Student: What chemical problem does this site on CorA, the magnesium and cobalt transport protein from Bacteroides, pose for a nanobody?

Tutor: Hydrophobic side chains on its strands lie beside an acidic loop bearing a tryptophan, with basic residues nearby. A binder has to cover the greasy surface while finding partners for the polar groups it shields from water. Every structure and outcome here is computed, and none comes from a measurement.

Student: The target sequence is: MEKENKILIFRTSITQRRDIKRIGELLAEFPQIDKWNVDFEDWEKILRIECRDISALEISEVLRNNHIFATELE

The starting nanobody is: QLQLVESGGGLVQAGGSLRLSCTASGSTYLMGWFRQGPGKEREFVAVINRSGDRAHYVDSVKGRFTISRDNAKNTLYLQMNSLKSEDTAVYYCAATESRSSELSYWGKGTRVTVSS

The two are predicted to dock like this:
């Protein structure tokens, strides 16, 4: 493998489109995140993150501390 | 270590259908499909939860592709209908082996070419 990129997939507790901007502001603090996307039209409001050297737990904790709950798909 | 092997790729005419399979060497939780077209970055296609009742798709394939799984066979499927030239890509299977948000295991891919 030429480089190690991780794909993280979360279901989220967001309810409003402005929450997407909040997520973006929080994720912008991590240079290890290459890109992310929220599928707001999806019934679980799926957050997908492509990143290096950062764990799903680290990301979910930052979001939780800012009242956004993100967890693995059931 | 968990191994994922894709199959079912090939050459198909636009408007046609193709079914991809991915067999896992053991139990999996989250499973999904990604693809990488010529000269493009790898992109998300679809993902499905452990029980197979919750699936999510990129907008460009909604209504045309269906992800499913058969846990008794440790196998993931992608039914691709109404194929377009922009669907041409190497398709990769991905999975977690435990309850996790991180897709840690990846197959080597299977090539799909859609001709006009």

Numbering runs sequentially along each chain, with no antibody scheme. Where do the two meet?

Tutor: Binder F34, L103 and W106 rest against target I7, while binder L30, V47 and L103 cover target I9. At the acidic loop, binder R54 forms a salt bridge with target E44, and binder H56 hydrogen-bonds to target D42 and E44.

Student: What happens with the binder mutations Y29G, L30N and E102A?

Tutor: The variant ranks better and becomes the reference. Binder L30 touches target I9 and L73, whereas N30 gives up I9 and adds a hydrogen bond to the L73 backbone. Binder A102 keeps the glutamate's contact with target K6 but loses L8, and position 29 has no lasting contact either way. The pose also shifts, bringing binder V47 and N49 against target L73 and removing both a likely repulsion and a salt bridge at target D39. No single mutation can take the credit.

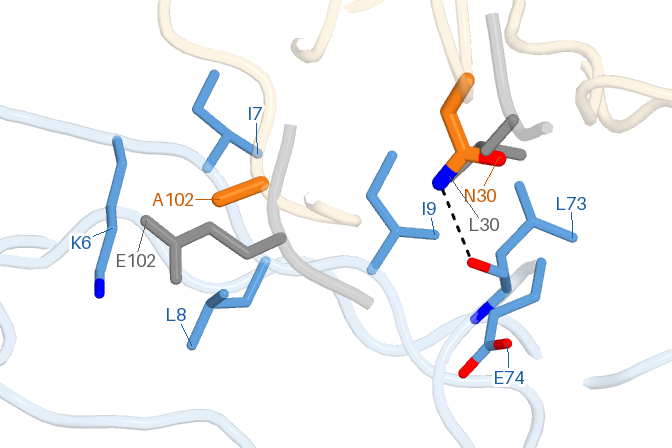
Binder mutations E102A and L30N near target K6, L8, I9 and L73, with old side chains gray, new ones orange and target residues blue. Each close-up shows one of several predicted models, with close polar atoms joined by dashes; the text counts only contacts that most of the models share.

Student: How about V47I, R54P and S101R?

Tutor: Predicted binding is far weaker. In the reference, binder V47 touches target I9 and L73, binder R54 pairs with target E44, and binder S101 hydrogen-bonds to target E72. Proline cannot supply that salt bridge, but the variant has no reliable placement, so its new contacts are unknown.

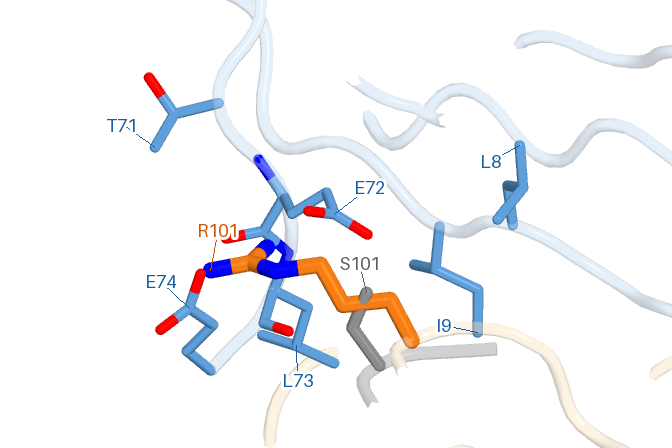
S101R laid onto the reference pose, near target I9, E72 and L73.

Student: And V47I with R54L and L103I?

Tutor: This ranks far worse, again without a trustworthy pose. Leucine removes the charge at binder position 54. The isoleucines alter the shapes that meet target I9, including at binder L103, whose backbone hydrogen-bonds to that of target I7. Any of the three could contribute.

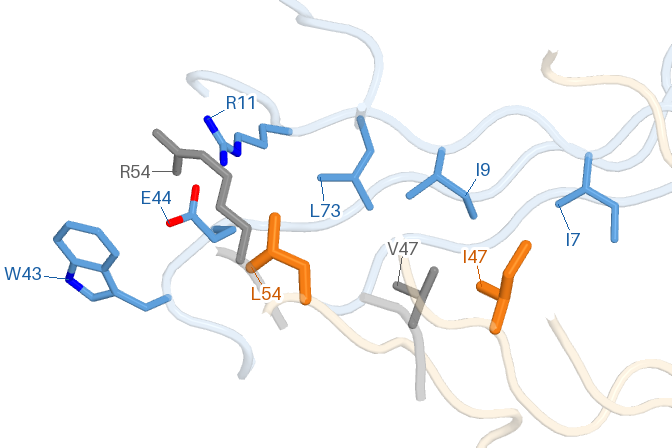
R54L and V47I with target I9, R11, W43, E44 and L73.

Student: What do N30L, A55R and H56Y do together?

Tutor: Predicted affinity falls sharply. Binder L30 regains target I9 but loses the hydrogen bond to L73, and the binder backbone at 55 lets go of target W43. Binder H56 hydrogen-bonds to target D42, W43 and E44, whereas tyrosine keeps only the bond to E44. A thinner polar network is a plausible cause.

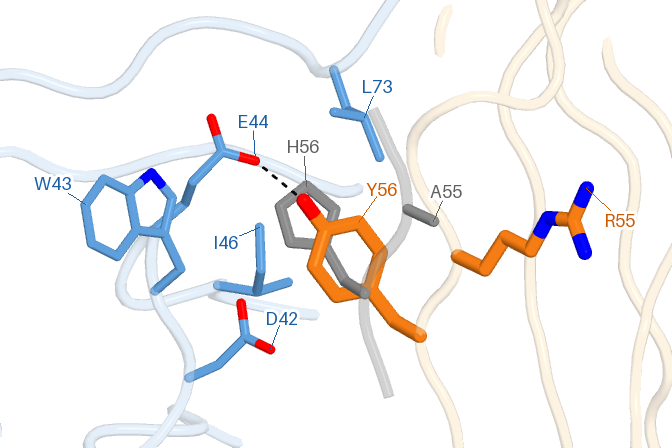
H56Y and A55R beside target D42, W43, E44 and I46.

Student: What about A55R alone?

Tutor: It ranks higher and is carried into the reference. Alanine and arginine make the same backbone hydrogen bond to target W43, so the contacts don't explain the gain. It does suggest that the preceding loss involves N30L, H56Y or both.

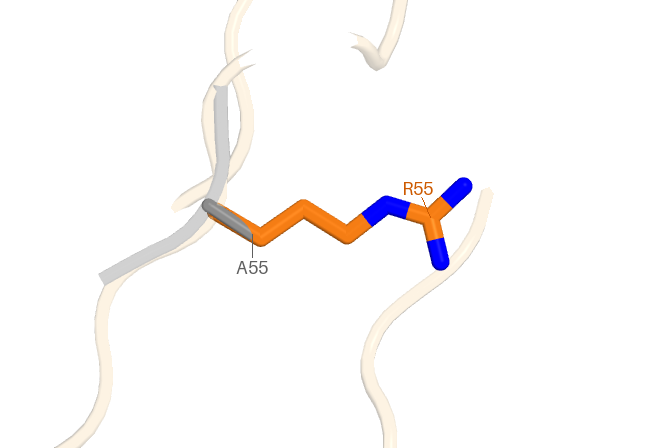
A55R on the binder, with no target residue close enough to draw.

Student: And R54L by itself?

Tutor: Predicted binding is much weaker, and the variant cannot be placed with confidence. Binder R54 lies along target R11, W43 and L73 while forming its salt bridge with E44. Leucine is shorter and uncharged, so it probably cannot combine that packing with a polar anchor.

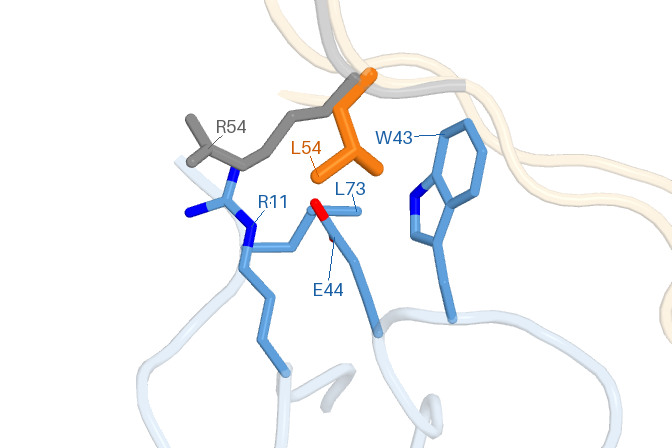
R54L among target R11, W43, E44 and L73.

Student: Does R99G change anything?

Tutor: The ranking is about the same, and the reference keeps R99. Although this binder arginine pairs with target E72 in the starting design, it has no persistent contact in the current reference, and glycine has none either.

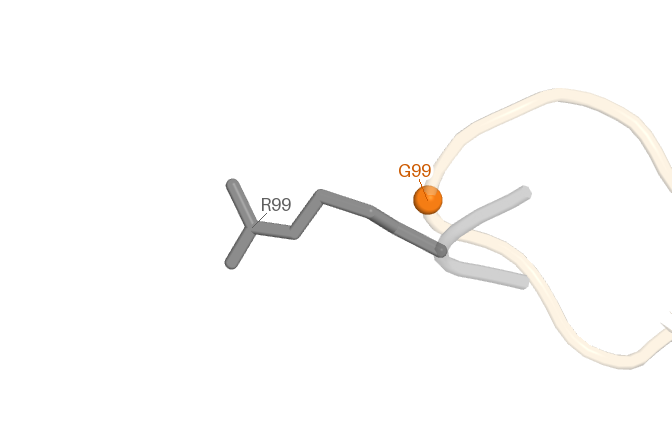
R99G on the binder, with no target residue within drawing range.

Student: What follows from N30L, R55A and H56Y?

Tutor: The variant ranks far lower. It undoes the favorable A55R and replaces the side chains that hydrogen-bond to the target's L73 backbone and acidic loop. Its pose is too uncertain to say which contacts survive.

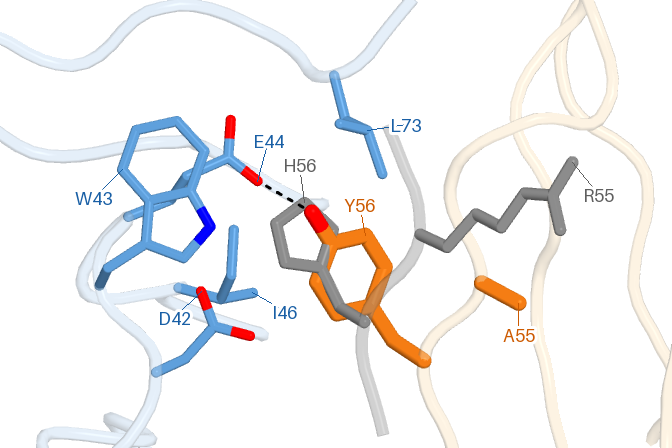
H56Y and R55A near target D42, W43, E44 and I46.

Student: How does R54Y fare?

Tutor: Predicted affinity falls steeply, with no dependable pose. An aromatic ring could in principle lie against target W43, as the arginine does, but it brings no positive charge for target E44. Together with leucine, this suggests that packing alone is insufficient here.

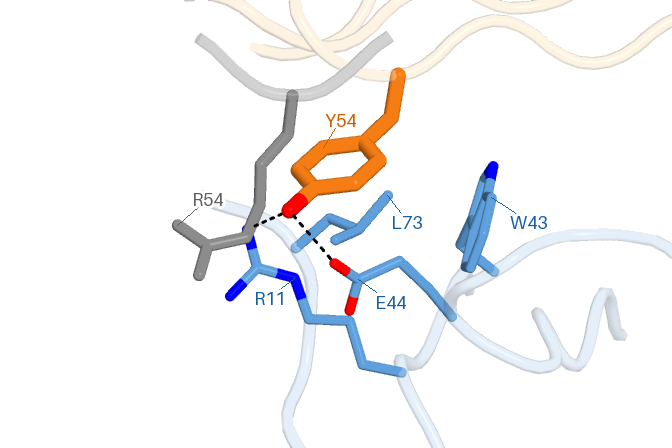
R54Y with target R11, W43, E44 and L73.

Student: What does H56Y do on its own?

Tutor: It ranks far worse. Tyrosine still touches target D42, E44, I46 and L73, but loses histidine's hydrogen bonds to D42 and W43. Binder R54 and R55 lose their hold on W43 too, and a new salt bridge from binder K62 to target D39 does not compensate. The larger ring seems to unsettle this whole stretch of the binder.

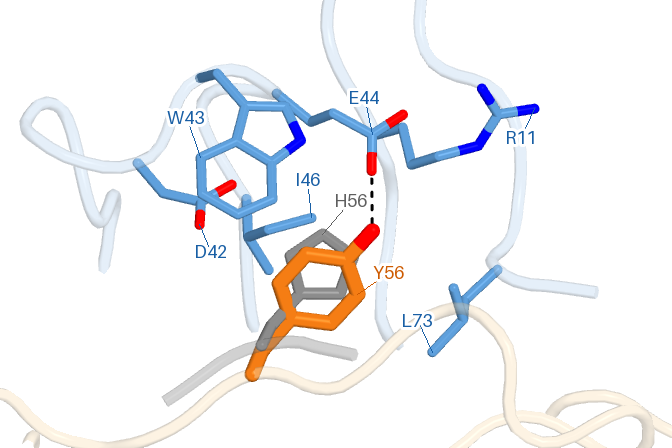
H56Y beside target D42, W43, E44, I46 and L73.

Student: Suppose the mutations are N49P, H56F and A102K?

Tutor: Predicted binding is far weaker, and no convincing complex emerges. Proline removes the amide of binder N49, a residue that hydrogen-bonds to the backbone of target E74. Phenylalanine lacks histidine's ring nitrogens, and lysine puts a positive charge where binder A102 touches target K6. Each is a possible cost.

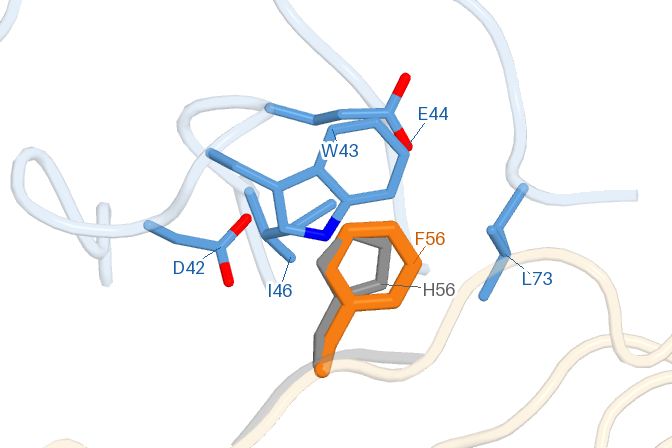
H56F laid onto the reference pose, beside target D42, W43 and E44.

Student: And N30M, A102W and L103M?

Tutor: That combination ranks much lower. In the reference, these binder positions meet target L73, K6 and the I7 and I9 pair, respectively. Longer or bulkier side chains may fit poorly there, but without a reliable pose that remains a guess.

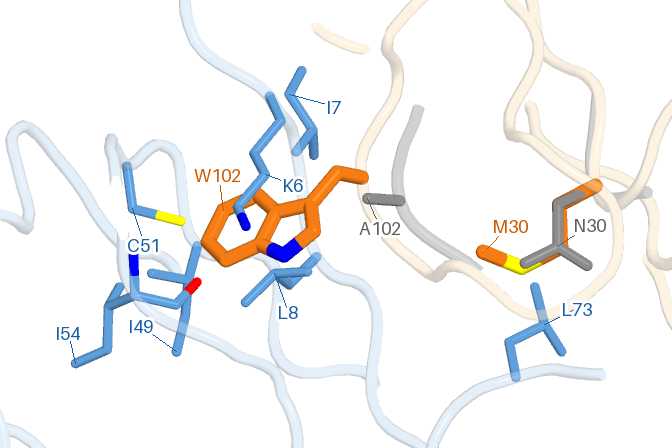
A102W and N30M laid onto the reference pose, near target K6, I7, L8 and L73.

Student: What is the effect of N30I?

Tutor: Predicted affinity is essentially unchanged, so N30 stays. Isoleucine loses the hydrogen bond to the target L73 backbone but nestles against I9, L73 and E74. The added packing may offset the lost bond.

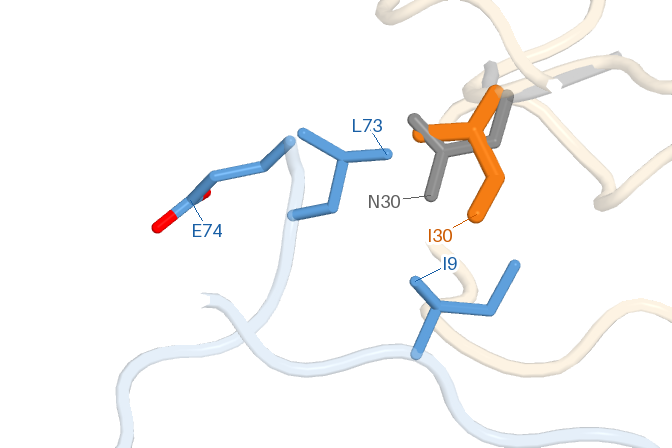
N30I with target I9, L73 and E74.

Student: How about T96S?

Tutor: Predicted affinity rises, and this variant becomes the reference. Neither threonine nor serine makes steady contact with the target. Binder S101, however, switches its hydrogen bond from target E72 to the L73 backbone. Removing a methyl group may let the binder loop settle differently, though that link is an inference.

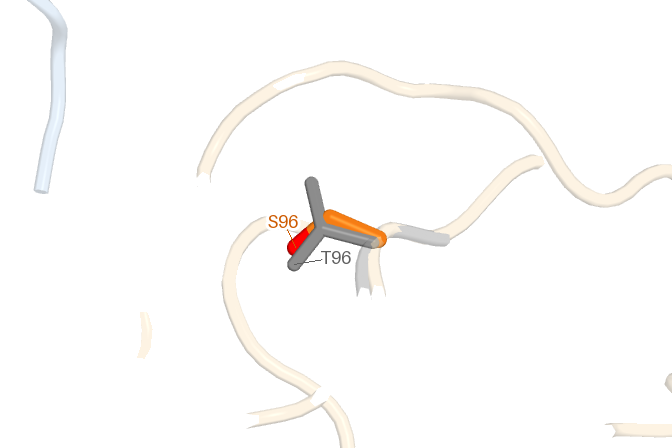
T96S on the binder, with no target residue near enough to show.

Student: What does L103F do?

Tutor: It ranks far worse. Phenylalanine keeps leucine's backbone hydrogen bond with target I7 and its contact with I9, and even adds packing against I7. These contacts don't account for the loss, although the rigid ring may be an awkward fit.

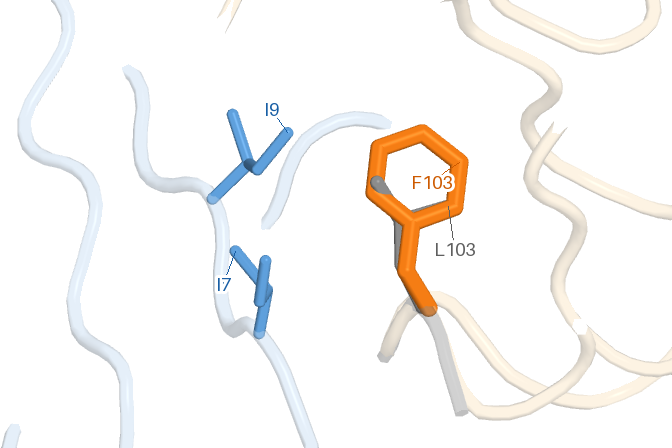
L103F beside target I7 and I9.

Student: And Y105H?

Tutor: It ranks about level with the reference and is not kept. Neither ring engages the target consistently. A contact appears elsewhere, between binder D59 and target E41, with no evident benefit.

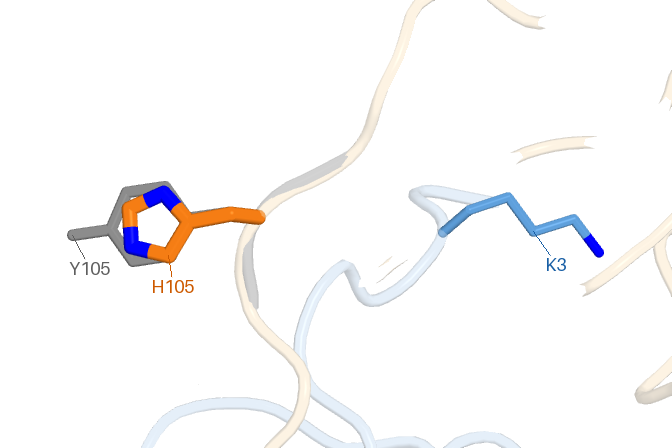
Y105H with target K3.

Student: What comes of N30L, N49S and H56Y?

Tutor: Predicted binding is much weaker. Binder L30 trades the hydrogen bond to target L73 for contact with I9. Binder S49 only grazes target E74, where asparagine both packs and hydrogen-bonds, though binder R50 gains a backbone bond there. With Y56, binder residues 54 to 56 again lose target W43. H56Y alone shows that pattern, so it may explain much of the drop.

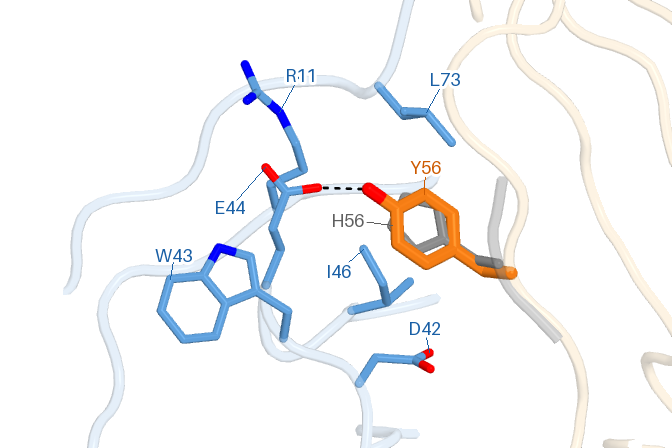
H56Y with target R11, D42, W43, E44, I46 and L73.

Student: What if the charge is reversed with R54E?

Tutor: Predicted affinity falls a long way. Arginine pairs with target E44 while sitting near the like charge of target R11; glutamate does the opposite, pairing with R11 and sitting near E44. Binder R55 and H56 also lose their hydrogen bonds to target W43. A salt bridge to the acidic loop appears to be worth more than one to R11.

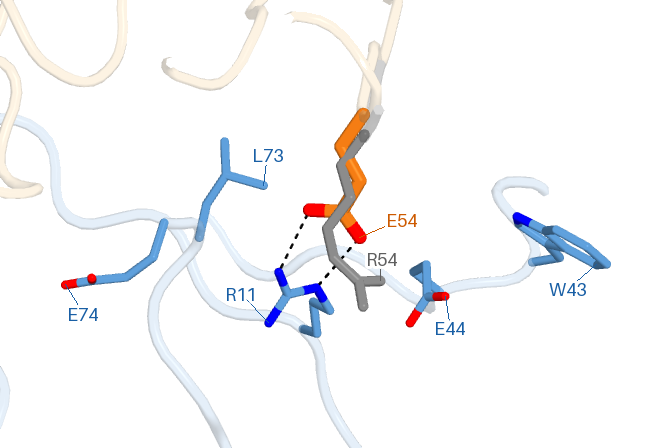
R54E among target R11, W43, E44 and L73.

Student: How do R54Y, S101Y and A102V fare together?

Tutor: They rank far lower, with no credible pose. R54Y is already costly alone. The other mutations enlarge small binder residues that meet target E72, L73 and K6, but their share cannot be separated.

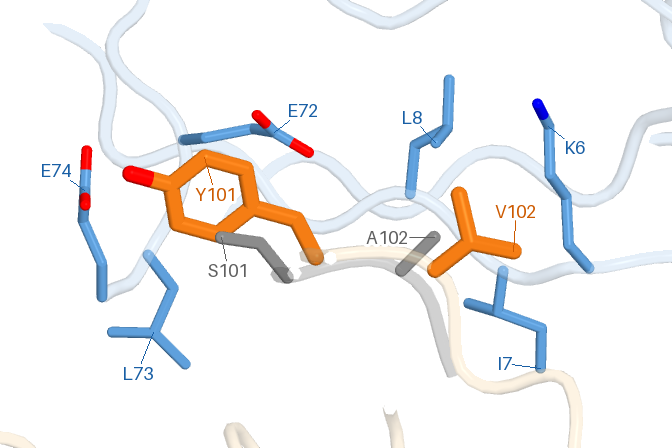
S101Y and A102V laid onto the reference pose, near target K6, E72 and L73.

Student: Which design ranks highest overall?

Tutor: The one carrying Y29G, L30N, A55R, T96S and E102A. It ranks far better than the start, and its interface is predicted with confidence. Its sequence is: QLQLVESGGGLVQAGGSLRLSCTASGSTGNMGWFRQGPGKEREFVAVINRSGDRRHYVDSVKGRFTISRDNAKNTLYLQMNSLKSEDTAVYYCAASESRSSALSYWGKGTRVTVSS

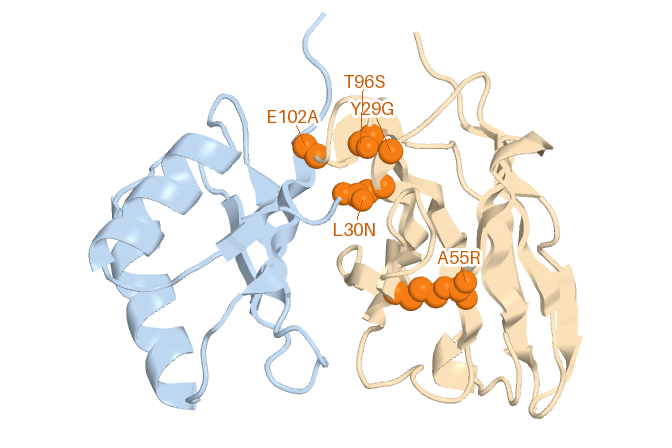
The whole final complex, with the target pale blue, the binder pale orange and side chains that differ from the start as orange spheres.

Student: So what does this target want from a binder?

Tutor: Most clearly, the predictions favor a close polar match to the acidic loop. Binder position 54 wants arginine, which lies along target W43 and pairs with E44. Position 56 wants histidine, a compact ring at a spot that hydrogen-bonds to target D42, W43 and E44. Between them, the backbone of binder residue 55 also holds W43.

On the strands, binder F34, V47, L103 and W106 give target I7 and I9 a hydrophobic cover, with leucine preferred to phenylalanine at 103. Binder N30, N49 and S101 hydrogen-bond to the target backbone at L73 and E74, although isoleucine serves about equally at 30. Binder E41 and F44 meet target K35 and R48, but no variant tests them.

The predictions also favor binder R55 and S96, apparently for indirect reasons, and are indifferent to R99G and Y105H. They argue against leucine, tyrosine or glutamate at 54, tyrosine at 56 and phenylalanine at 103, and more broadly against changes that loosen the binder's hold on target W43.